The target is a DJ-1/PfpI domain-containing protein from Robinsoniella: MKVSIVLYDDFETLDAFGPAELFGKIPEEFHIEYVSLTGKIVNSAQGVKVWTEPLVPDEIGNAILIPGGSGARRLLEDFDSLEILKEAIEKSSYCLTISTGSALLAKTGKAFRRRMAQYEKNIFWALHTMNGVHWIEGAKWAADGKYYSSSGSMAGMDMTLGFIADILDIDVAVKIADDIGYKWDPDDECVYI

The starting binder is a nanobody, numbered sequentially rather than by an antibody scheme: QVQLQESGGGLVQPGGSLRLSCAASGFTLSKYDMSWVRQAPGEGREWVSDINALGGNTFYADSVKGRFTIARDNVKNTLYLLMDSLKSDDTAVYYCARMGLVVSSRKGSEYDHWGQGTQVTVSS

In silico complex, binder last:
Amino acid sequence: MKVSIVLYDDFETLDAFGPAELFGKIPEEFHIEYVSLTGKIVNSAQGVKVWTEPLVPDEIGNAILIPGGSGARRLLEDFDSLEILKEAIEKSSYCLTISTGSALLAKTGKAFRRRMAQYEKNIFWALHTMNGVHWIEGAKWAADGKYYSSSGSMAGMDMTLGFIADILDIDVAVKIADDIGYKWDPDDECVYI
Amino acid sequence: QVQLQESGGGLVQPGGSLRLSCAASGFTLSKYDMSWVRQAPGEGREWVSDINALGGNTFYADSVKGRFTIARDNVKNTLYLLMDSLKSDDTAVYYCARMGLVVSSRKGSEYDHWGQGTQVTVSS
């Protein structure tokens, strides 16, 4: 399965590379690519420089992953970029979002009436009035159909293991967590729809 | 014990109005996202309207937008669906449903409780 990680300037480093580390433990099952709306080099908020391919919705992977980051606020006001992202989400079989990456998904309208894990730091801007998303307070992560969401960077790790368990097997996800010394509880503060 | 009891259905002429009620017991209605869902004969269930716990925001299916209004009365612990300008296509059994809160299970429905439904028939 190809996983397309959508990067943008000032993305949160762990939000992208935490999941990438986990998927990378099973390279025969998951093939990671890094894409962006601009292509070429994108900088994380923590100064990591990443070469990206242009995001082409018709070439999107089976799964799309959208990290959070302070740069998400600029994208929320960039309607041309949001339309490209919306098309990519439509053409993907799965959509995984971390923290404010869930706000980007919500803004596209594709998560209408979906239940999503509420990210912690932005409860006051238009998120709770936007596009009919049902935000679940207190959930680390949630799975609703093709949409996986997480409240923060560490919850993004739990969500990714939950996704691997759903796609392959829970024993595979447990083994990956054990291999990196991560104590993962698949049922802790999770919501499945 | 959580219970949802719909009422207010009946026979109405096209262009008419009805008010459906859903009396909730065993929980505080305003703490949950609530929905109206309908099922026409021989069809699957169709979402009609939501009211969110957070902020009390309301959302509607395109087929009912501008004609239906979802509301709740927190004192009476009752959910309403005000239906105006009814059409024959609105004929269905109408259910109120409660969306589940945070759960630890990996599987489940978006709704954890349903009412038994109330019949609305729009016929000339």
């Amino acid at each position: 399965m190809k996983v397309s990680i959508v990067l943008y300037d000032d993305f949160e480093t762990l939000d992208a590379f935490g999941p990438a580390e986990l998927f990378g433990k099973i390279p025969e099952e998951f093939h990671i690519e890094y894409v962006s709306l601009t292509g070429k080099i994108v900088n994380s908020a923590q100064g990591v420089k990443v070469w990206t391919e242009p995001l082409v919705p018709d070439e999107i992977g089976n799964a799309i992953l959208i990290p959070g980051g302070s740069g998400a606020r600029r994208l929320l006001e960039d309607f041309d970029s949001l339309e490209i992202l919306k098309e990519a989400i439509e053409k993907s079989s799965y959509c995984l979002t971390i923290s404010t990456g869930s706000a980007l998904l919500a803004k596209t309208g594709k998560a209408f009436r979906r239940r999503m894990a509420q990210y912690e730091k932005n409860i006051f801007w238009a998120l709770h009035t936007m596009n009919g998303v049902h935000w679940i307070e207190g959930a680390k992560w949630a799975a609703d159909g093709k949409y996986y969401s997480s409240s923060g960077s560490m919850a993004g790790m739990d969500m990714t293991l939950g996704f691997i368990a759903d796609i392959l097997d829970i024993d595979v996800a447990v083994k990956i967590a054990d291999d990196i010394g991560y104590k993962w509880d698949p049922d802790d503060e999770c919501v499945y729809i | 014990q959580v219970q949802l009891q719909e009422s207010g259905g009946g026979l109405v002429q096209p262009g008419g109005s009805l008010r459906l009620s859903c009396a909730a017991s065993g929980f505080t209605l305003s703490k949950y996202d609530m929905s109206w869902v309908r099922q026409a004969p021989g069809e699957g269930r169709e979402w009609v309207s939501d009211i969110n716990a957070l902020g009390g925001n309301t959302f509607y299916a395109d087929s009912v937008k501008g004609r239906f209004t979802i509301a709740r009365d927190n004192v009476k612990n009752t959910l309403y669906l005000l239906m105006d300008s009814l059409k024959s296509d609105d004929t269905a059994v109408y259910y109120c449903a409660r969306m589940g809160l945070v759960v630890s299970s990996r599987k489940g429905s978006e709704y954890d409780h349903w009412g038994q439904g109330t019949q609305v028939t729009v016929s000339s």

All structures and binding effects are computed, not measured, and may be mistaken.

The first mutant, Arg106→Tyr in CDR3, has weaker predicted binding. The arginine forms a salt bridge with target Asp166 and both hydrogen-bonds to and lies against target Tyr192. The mutant cannot be placed reliably, but a neutral ring could not keep the salt bridge.

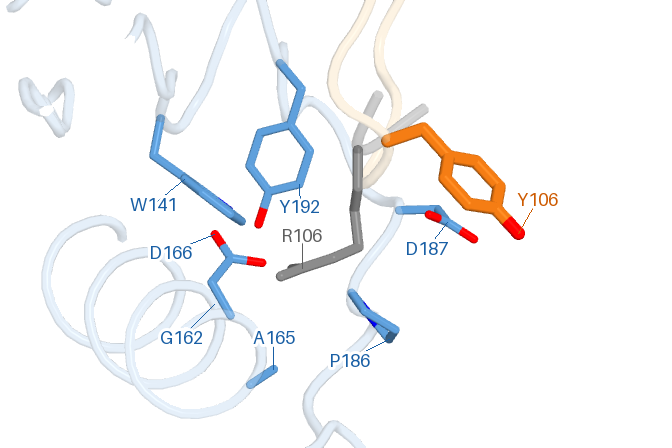
Arg106→Tyr, with the old side chain in gray, the new one in orange and target residues, including Asp166 and Tyr192, in blue. In every panel, a dashed line is a polar contact in that particular model; some don't hold up in repeat predictions, and the text doesn't count them.

Combining Asp33→Asn in CDR1 with Gly100→Gln and Ser105→Met in CDR3 is predicted to diminish binding. In the starting design, Asp33 hydrogen-bonds to target His134, the Gly100 backbone bonds to target Arg115, and Ser105 grazes target Tyr192. The new arrangement is uncertain, and either lost charge or added bulk could be responsible.

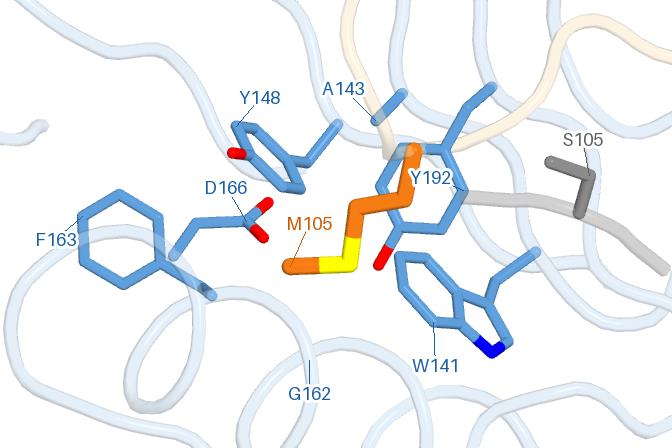
Ser105→Met, laid onto the earlier pose, near target Trp141, Asp166 and Tyr192.

Arg106→Met gives a predicted loss. No dependable structure emerges, but methionine is long and flexible like arginine while lacking the charged tip that meets target Asp166. Together with the tyrosine mutant, this suggests that bulk alone is insufficient here.

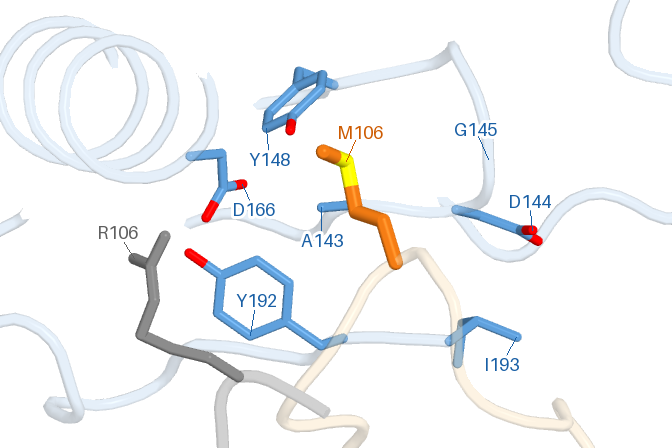
Arg106→Met, superposed on the earlier pose, with target Asp166 and Tyr192.

Ser35→Gly in CDR1 with Phe59→His in CDR2 is predicted to be damaging. Ser35 only brushes target Arg113, whereas Phe59 rests against target Phe112 and Gly132. A smaller, more polar ring may cover that patch poorly, although the mutant's placement is unresolved and the glycine could also contribute.

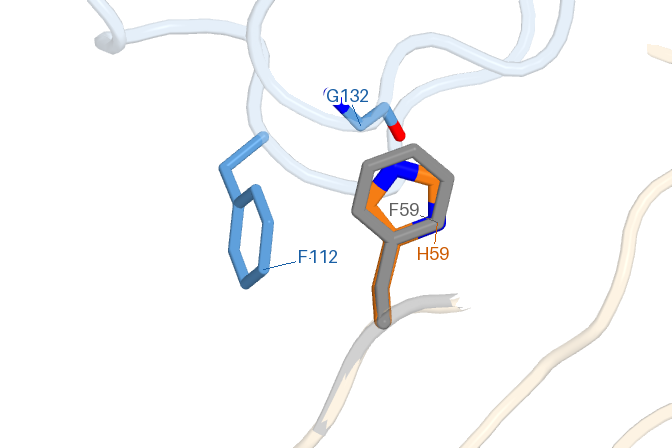
Phe59→His, laid onto the earlier pose, beside target Phe112 and Gly132.

Ser104→Arg in CDR3 leaves predicted binding about the same. Serine makes marginal contact with target Asp187 and Cys190, and arginine finds no lasting partner despite the nearby negative charge. The starting sequence remains the best design so far.

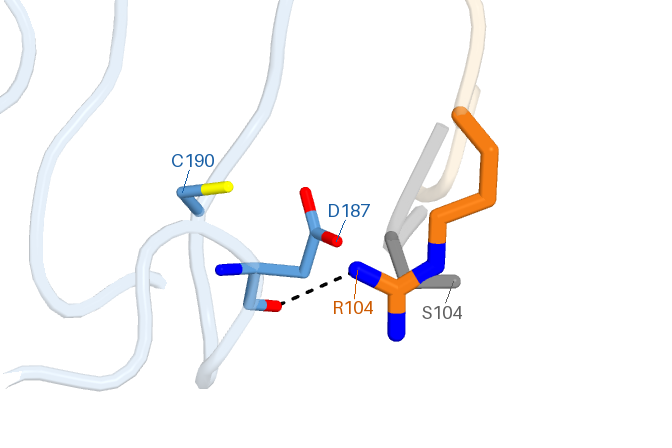
Ser104→Arg near target Asp187 and Cys190, with the old binder laid onto the new pose.

Ser104→Gly is predicted to boost binding. The glycine forms a backbone-to-backbone hydrogen bond with target Cys190, while binder Leu101 gains packing against target Arg115 and binder Val103 against target Glu189. Removing the side chain probably lets the loop settle closer to the target. This mutant becomes the best design so far.

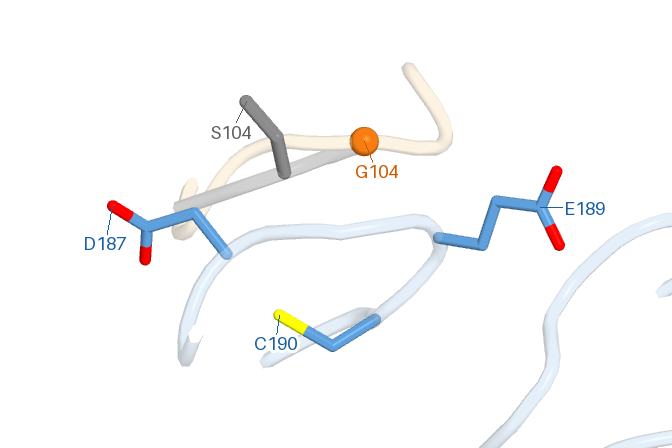
Ser104→Gly with target Asp187, Glu189 and Cys190.

With Asp33→Asn and the CDR3 mutation Leu101→Asn added, predicted binding is weaker. Asn33 keeps the contacts with target His134. Leu101, however, lies against target Arg115, Ile136 and Val191, and asparagine retains only Ile136, so it may be too polar for this largely nonpolar patch. The cause is not isolated, and CDR2 contacts also change: binder Leu54 trades target Trp125 for Ile123, and binder Asn57 loses a hydrogen bond to target Thr129.

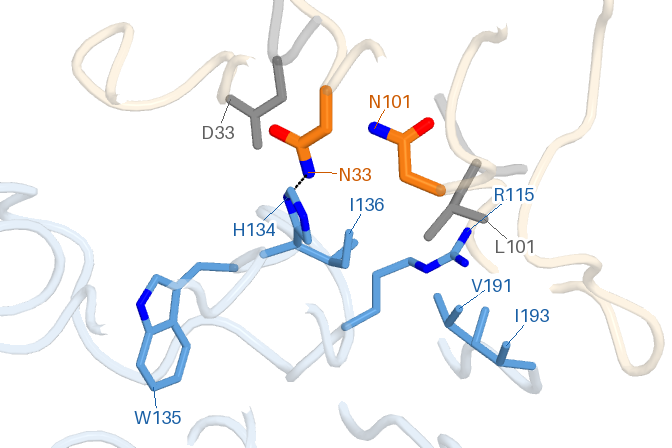
Leu101→Asn and Asp33→Asn with target Arg115, His134, Ile136 and Val191.

A large predicted loss follows from Asp33→Glu, Ser35→Asp and Glu110→Arg together. Glu110, in CDR3, forms a salt bridge with target Arg113 and bonds through its backbone to target Arg115. Reversing its charge probably creates repulsion, and the longer Glu33 may fit target His134 less well, but there is no reliable model to confirm either.

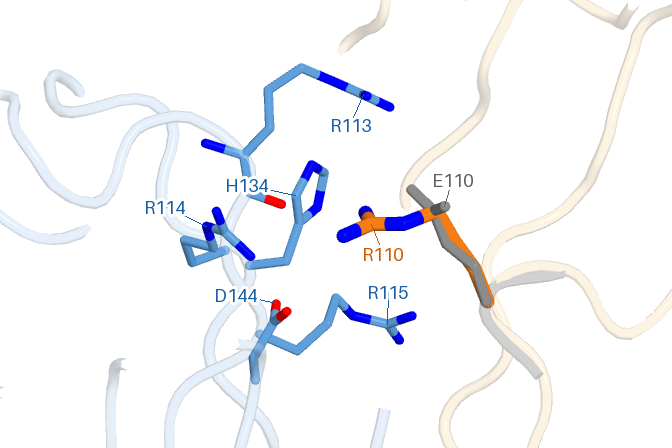
Glu110→Arg, superposed on the earlier pose, near target Arg113, Arg114 and Arg115.

The CDR2 pair Leu54→Ile and Asn57→Gly is predicted to be advantageous. Leu54 touches target Trp125 and Thr129, whereas isoleucine keeps only Trp125. Glycine gives up the asparagine's hydrogen bonds to target Thr129, and binder Leu101 loses its packing against target Arg115. These losses do not explain the improvement. Both mutations are carried forward.

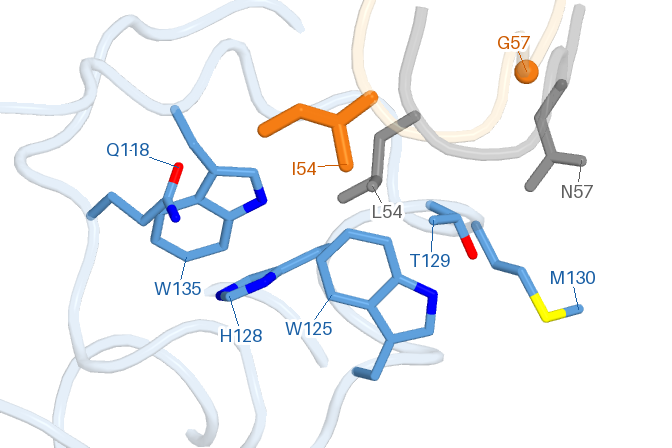
Leu54→Ile and Asn57→Gly with target Trp125, His128 and Thr129.

Predicted binding is much weaker with Asn52→Val in CDR2 and Gly104→Phe. Asn52 hydrogen-bonds to target His134 and the backbone of Val133, while valine merely rests against target Met130. Phe104 contacts target Glu189 but lacks the backbone bond to Cys190. Both mutations exchange hydrogen bonds for nonpolar contact, apparently a poor trade at one or both sites.

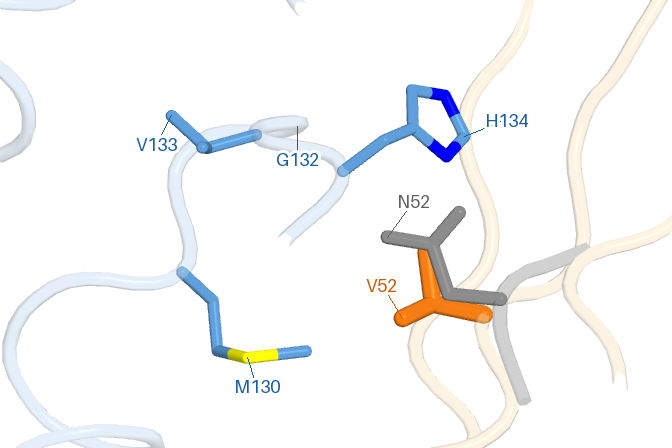
Asn52→Val with target Met130, Val133 and His134.

Asn52→Glu with Tyr111→Trp in CDR3 is predicted to be highly damaging. The mutant's contacts are uncertain, but a glutamate side chain cannot donate a hydrogen bond to the target backbone at Val133, and tryptophan lacks the hydroxyl with which Tyr111 presumably bonds to target Arg113.

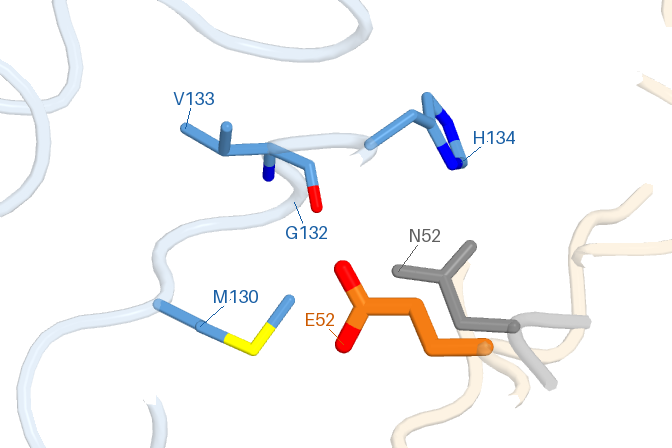
Asn52→Glu with target Gly132, Val133 and His134.

Three CDR3 mutations, Gly100→Asp, Val103→Leu and Arg106→Trp, are predicted to diminish binding sharply. The original residues meet target Arg115, Glu189 and the Asp166–Tyr192 pair, respectively, and the mutant has no trustworthy docked position. The result agrees with the earlier Arg106 replacements, although the other mutations may add to it.

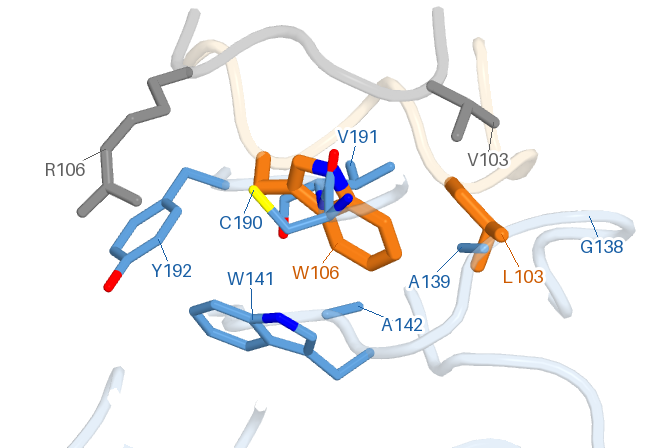
Val103→Leu and Arg106→Trp, laid onto the earlier pose, near target Ala139, Trp141 and Tyr192.

Asn52→Gly with Ser105→Asn produces a large predicted loss. Glycine forfeits the hydrogen bonds to target Val133 and His134, and binder Ile54 loses its hold on target Trp125. Binder position 105 only skims the target before and after, so position 52 is the likelier cause.

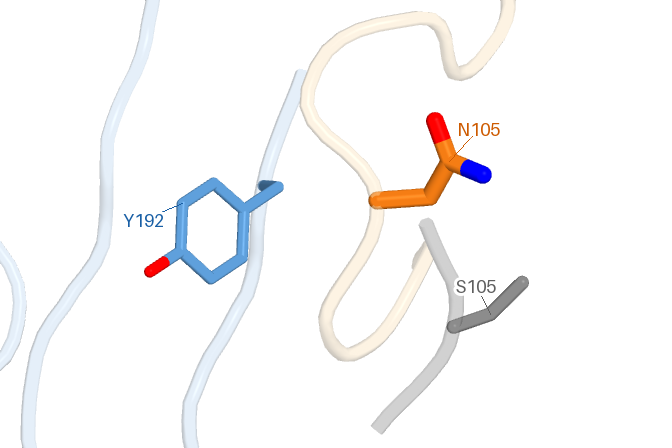
Ser105→Asn beside target Tyr192, with the old binder laid onto the new pose.

Asn52→Gln, Phe59→Trp and Gly108→Asn together yield a predicted gain. Glutamine keeps an amide on a longer arm, retaining the bond to the target's Val133 backbone and reaching the His128 backbone in place of His134. Trp59 covers target Phe112 and Gly132 and contacts Asn131 instead of Met130. In CDR3, Asn108 adds a hydrogen bond to the target's Tyr192 backbone. Binder Leu101 also gains contact with target Arg115 and Val191, and binder Val103 with Val191. The credit cannot be divided, and all three mutations enter the best design so far.

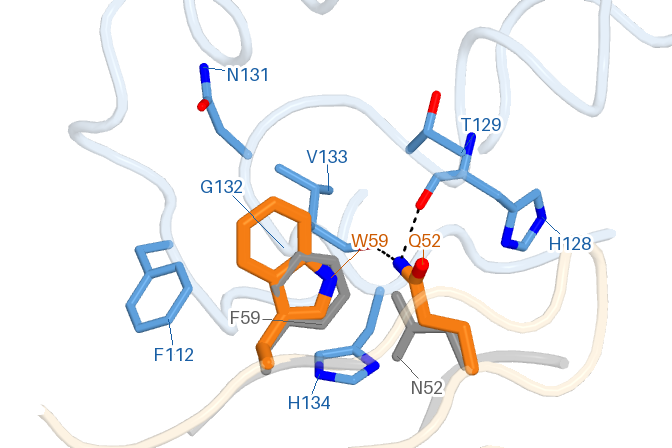
Phe59→Trp and Asn52→Gln with target Phe112, His128, Asn131 and Val133.

The mutant with Trp59→Phe, Asn108→Asp and Glu110→Pro has far weaker predicted binding. Phenylalanine touches the same target residues as tryptophan, which points to the other mutations. Asp108 loses the bond to target Tyr192, as does binder Arg106. Pro110 keeps the backbone bond to target Arg115 but cannot form the salt bridge with Arg113.

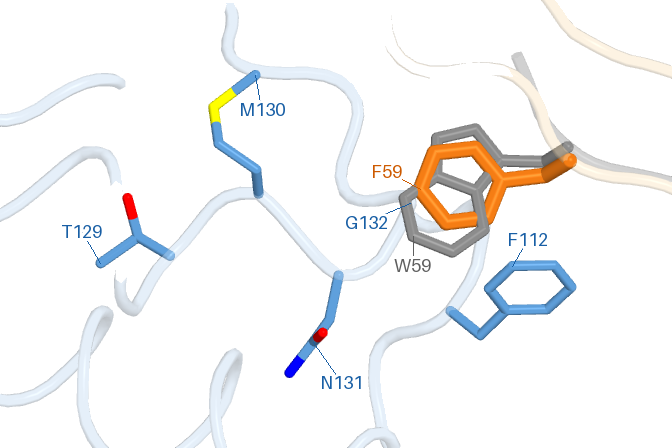
Trp59→Phe with target Phe112, Asn131 and Gly132.

Asp50→Lys with Ile54→Leu, both in CDR2, is predicted to be severely damaging. Asp50 forms a salt bridge with target Arg113 and a hydrogen bond with His134, while Ile54 now lies against target His128. The mutant cannot be positioned with confidence, but leucine was present in earlier designs, so a positive charge facing Arg113 is the more plausible cause.

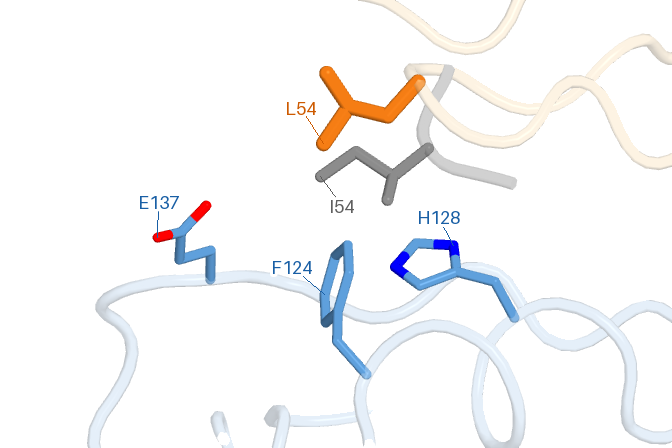
Ile54→Leu, superposed on the earlier pose, near target Phe124, His128 and Glu137.

Ser35→Asn, Asp50→Trp and Gly100→Tyr bring a steep predicted loss. Tryptophan lies across target Gly132, Val133 and His134 without the aspartate's salt bridge or hydrogen bond, and neither Asn35 nor Tyr100 finds a stable partner. Binder Gln52, Ser105 and Asn108 lose bonds to the target backbone. New packing elsewhere in CDR3 apparently fails to compensate.

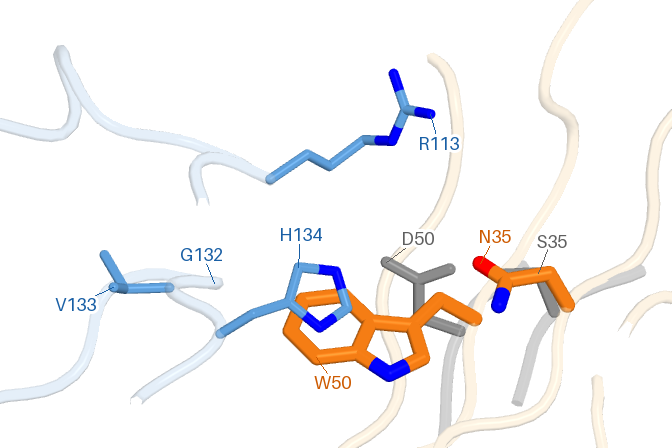
Asp50→Trp and Ser35→Asn with target Arg113, Val133 and His134.

With Asp33→Met and Val103→Leu, predicted binding is much weaker. Methionine still touches target His134 but loses the hydrogen bond. Leucine contacts target Ala139 instead of Glu189 and Val191, and the backbone bond between binder Ser105 and target Tyr192 disappears. Either the missing polar group or a displaced CDR3 could account for the loss.

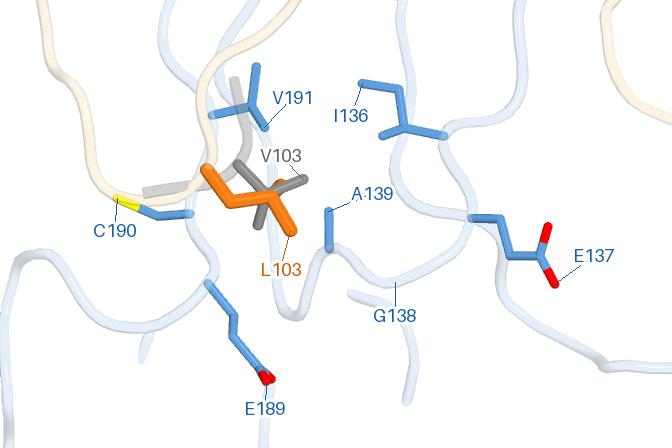
Val103→Leu with target Ala139, Glu189 and Val191.

The best design overall carries Asn52→Gln, Leu54→Ile, Asn57→Gly, Phe59→Trp, Ser104→Gly and Gly108→Asn. Its interface is modelled with confidence, and its predicted binding is far stronger than that of the starting nanobody.

Its sequence is: QVQLQESGGGLVQPGGSLRLSCAASGFTLSKYDMSWVRQAPGEGREWVSDIQAIGGGTWYADSVKGRFTIARDNVKNTLYLLMDSLKSDDTAVYYCARMGLVVGSRKNSEYDHWGQGTQVTVSS

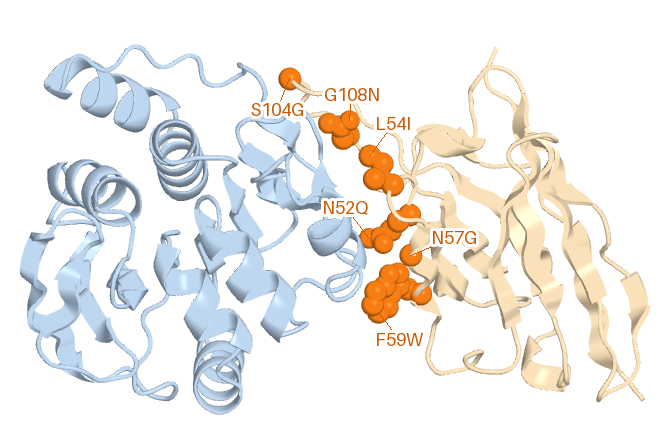
The final complex, with the target in pale blue, the binder in pale orange and side chains that differ from the start as orange spheres.

The predictions favor a binder that meets target Arg113 and His134 with acidic side chains at positions 33, 50 and 110, supported by a hydrogen bond from Tyr111 and packing from Trp47 and Met99. Every mutant that alters one of these acids has weaker predicted binding, though none alters it alone. In CDR2, also on combined evidence, they favor an amide at 52 to bond to the target backbone and a large aromatic ring at 59 over target Phe112 and Gly132. Binder Ile54 and Gly57 are favored as a pair, for reasons that remain unclear.

In CDR3, the predictions favor a loop that runs closely along target residues 189 to 192. On the binder, this means nonpolar Leu101 and Val103 for packing, glycine at 104 for backbone pairing, and Ser105, Arg106 and Asn108 for hydrogen bonds to target Tyr192. Arg106 keeps that partner in the final model, though not its earlier salt bridge. The predictions argue against placing positive charge opposite target Arg113, replacing binder Arg106 with a neutral residue, and trading the hydrogen bonds at binder positions 33, 50 and 52 for hydrophobic bulk.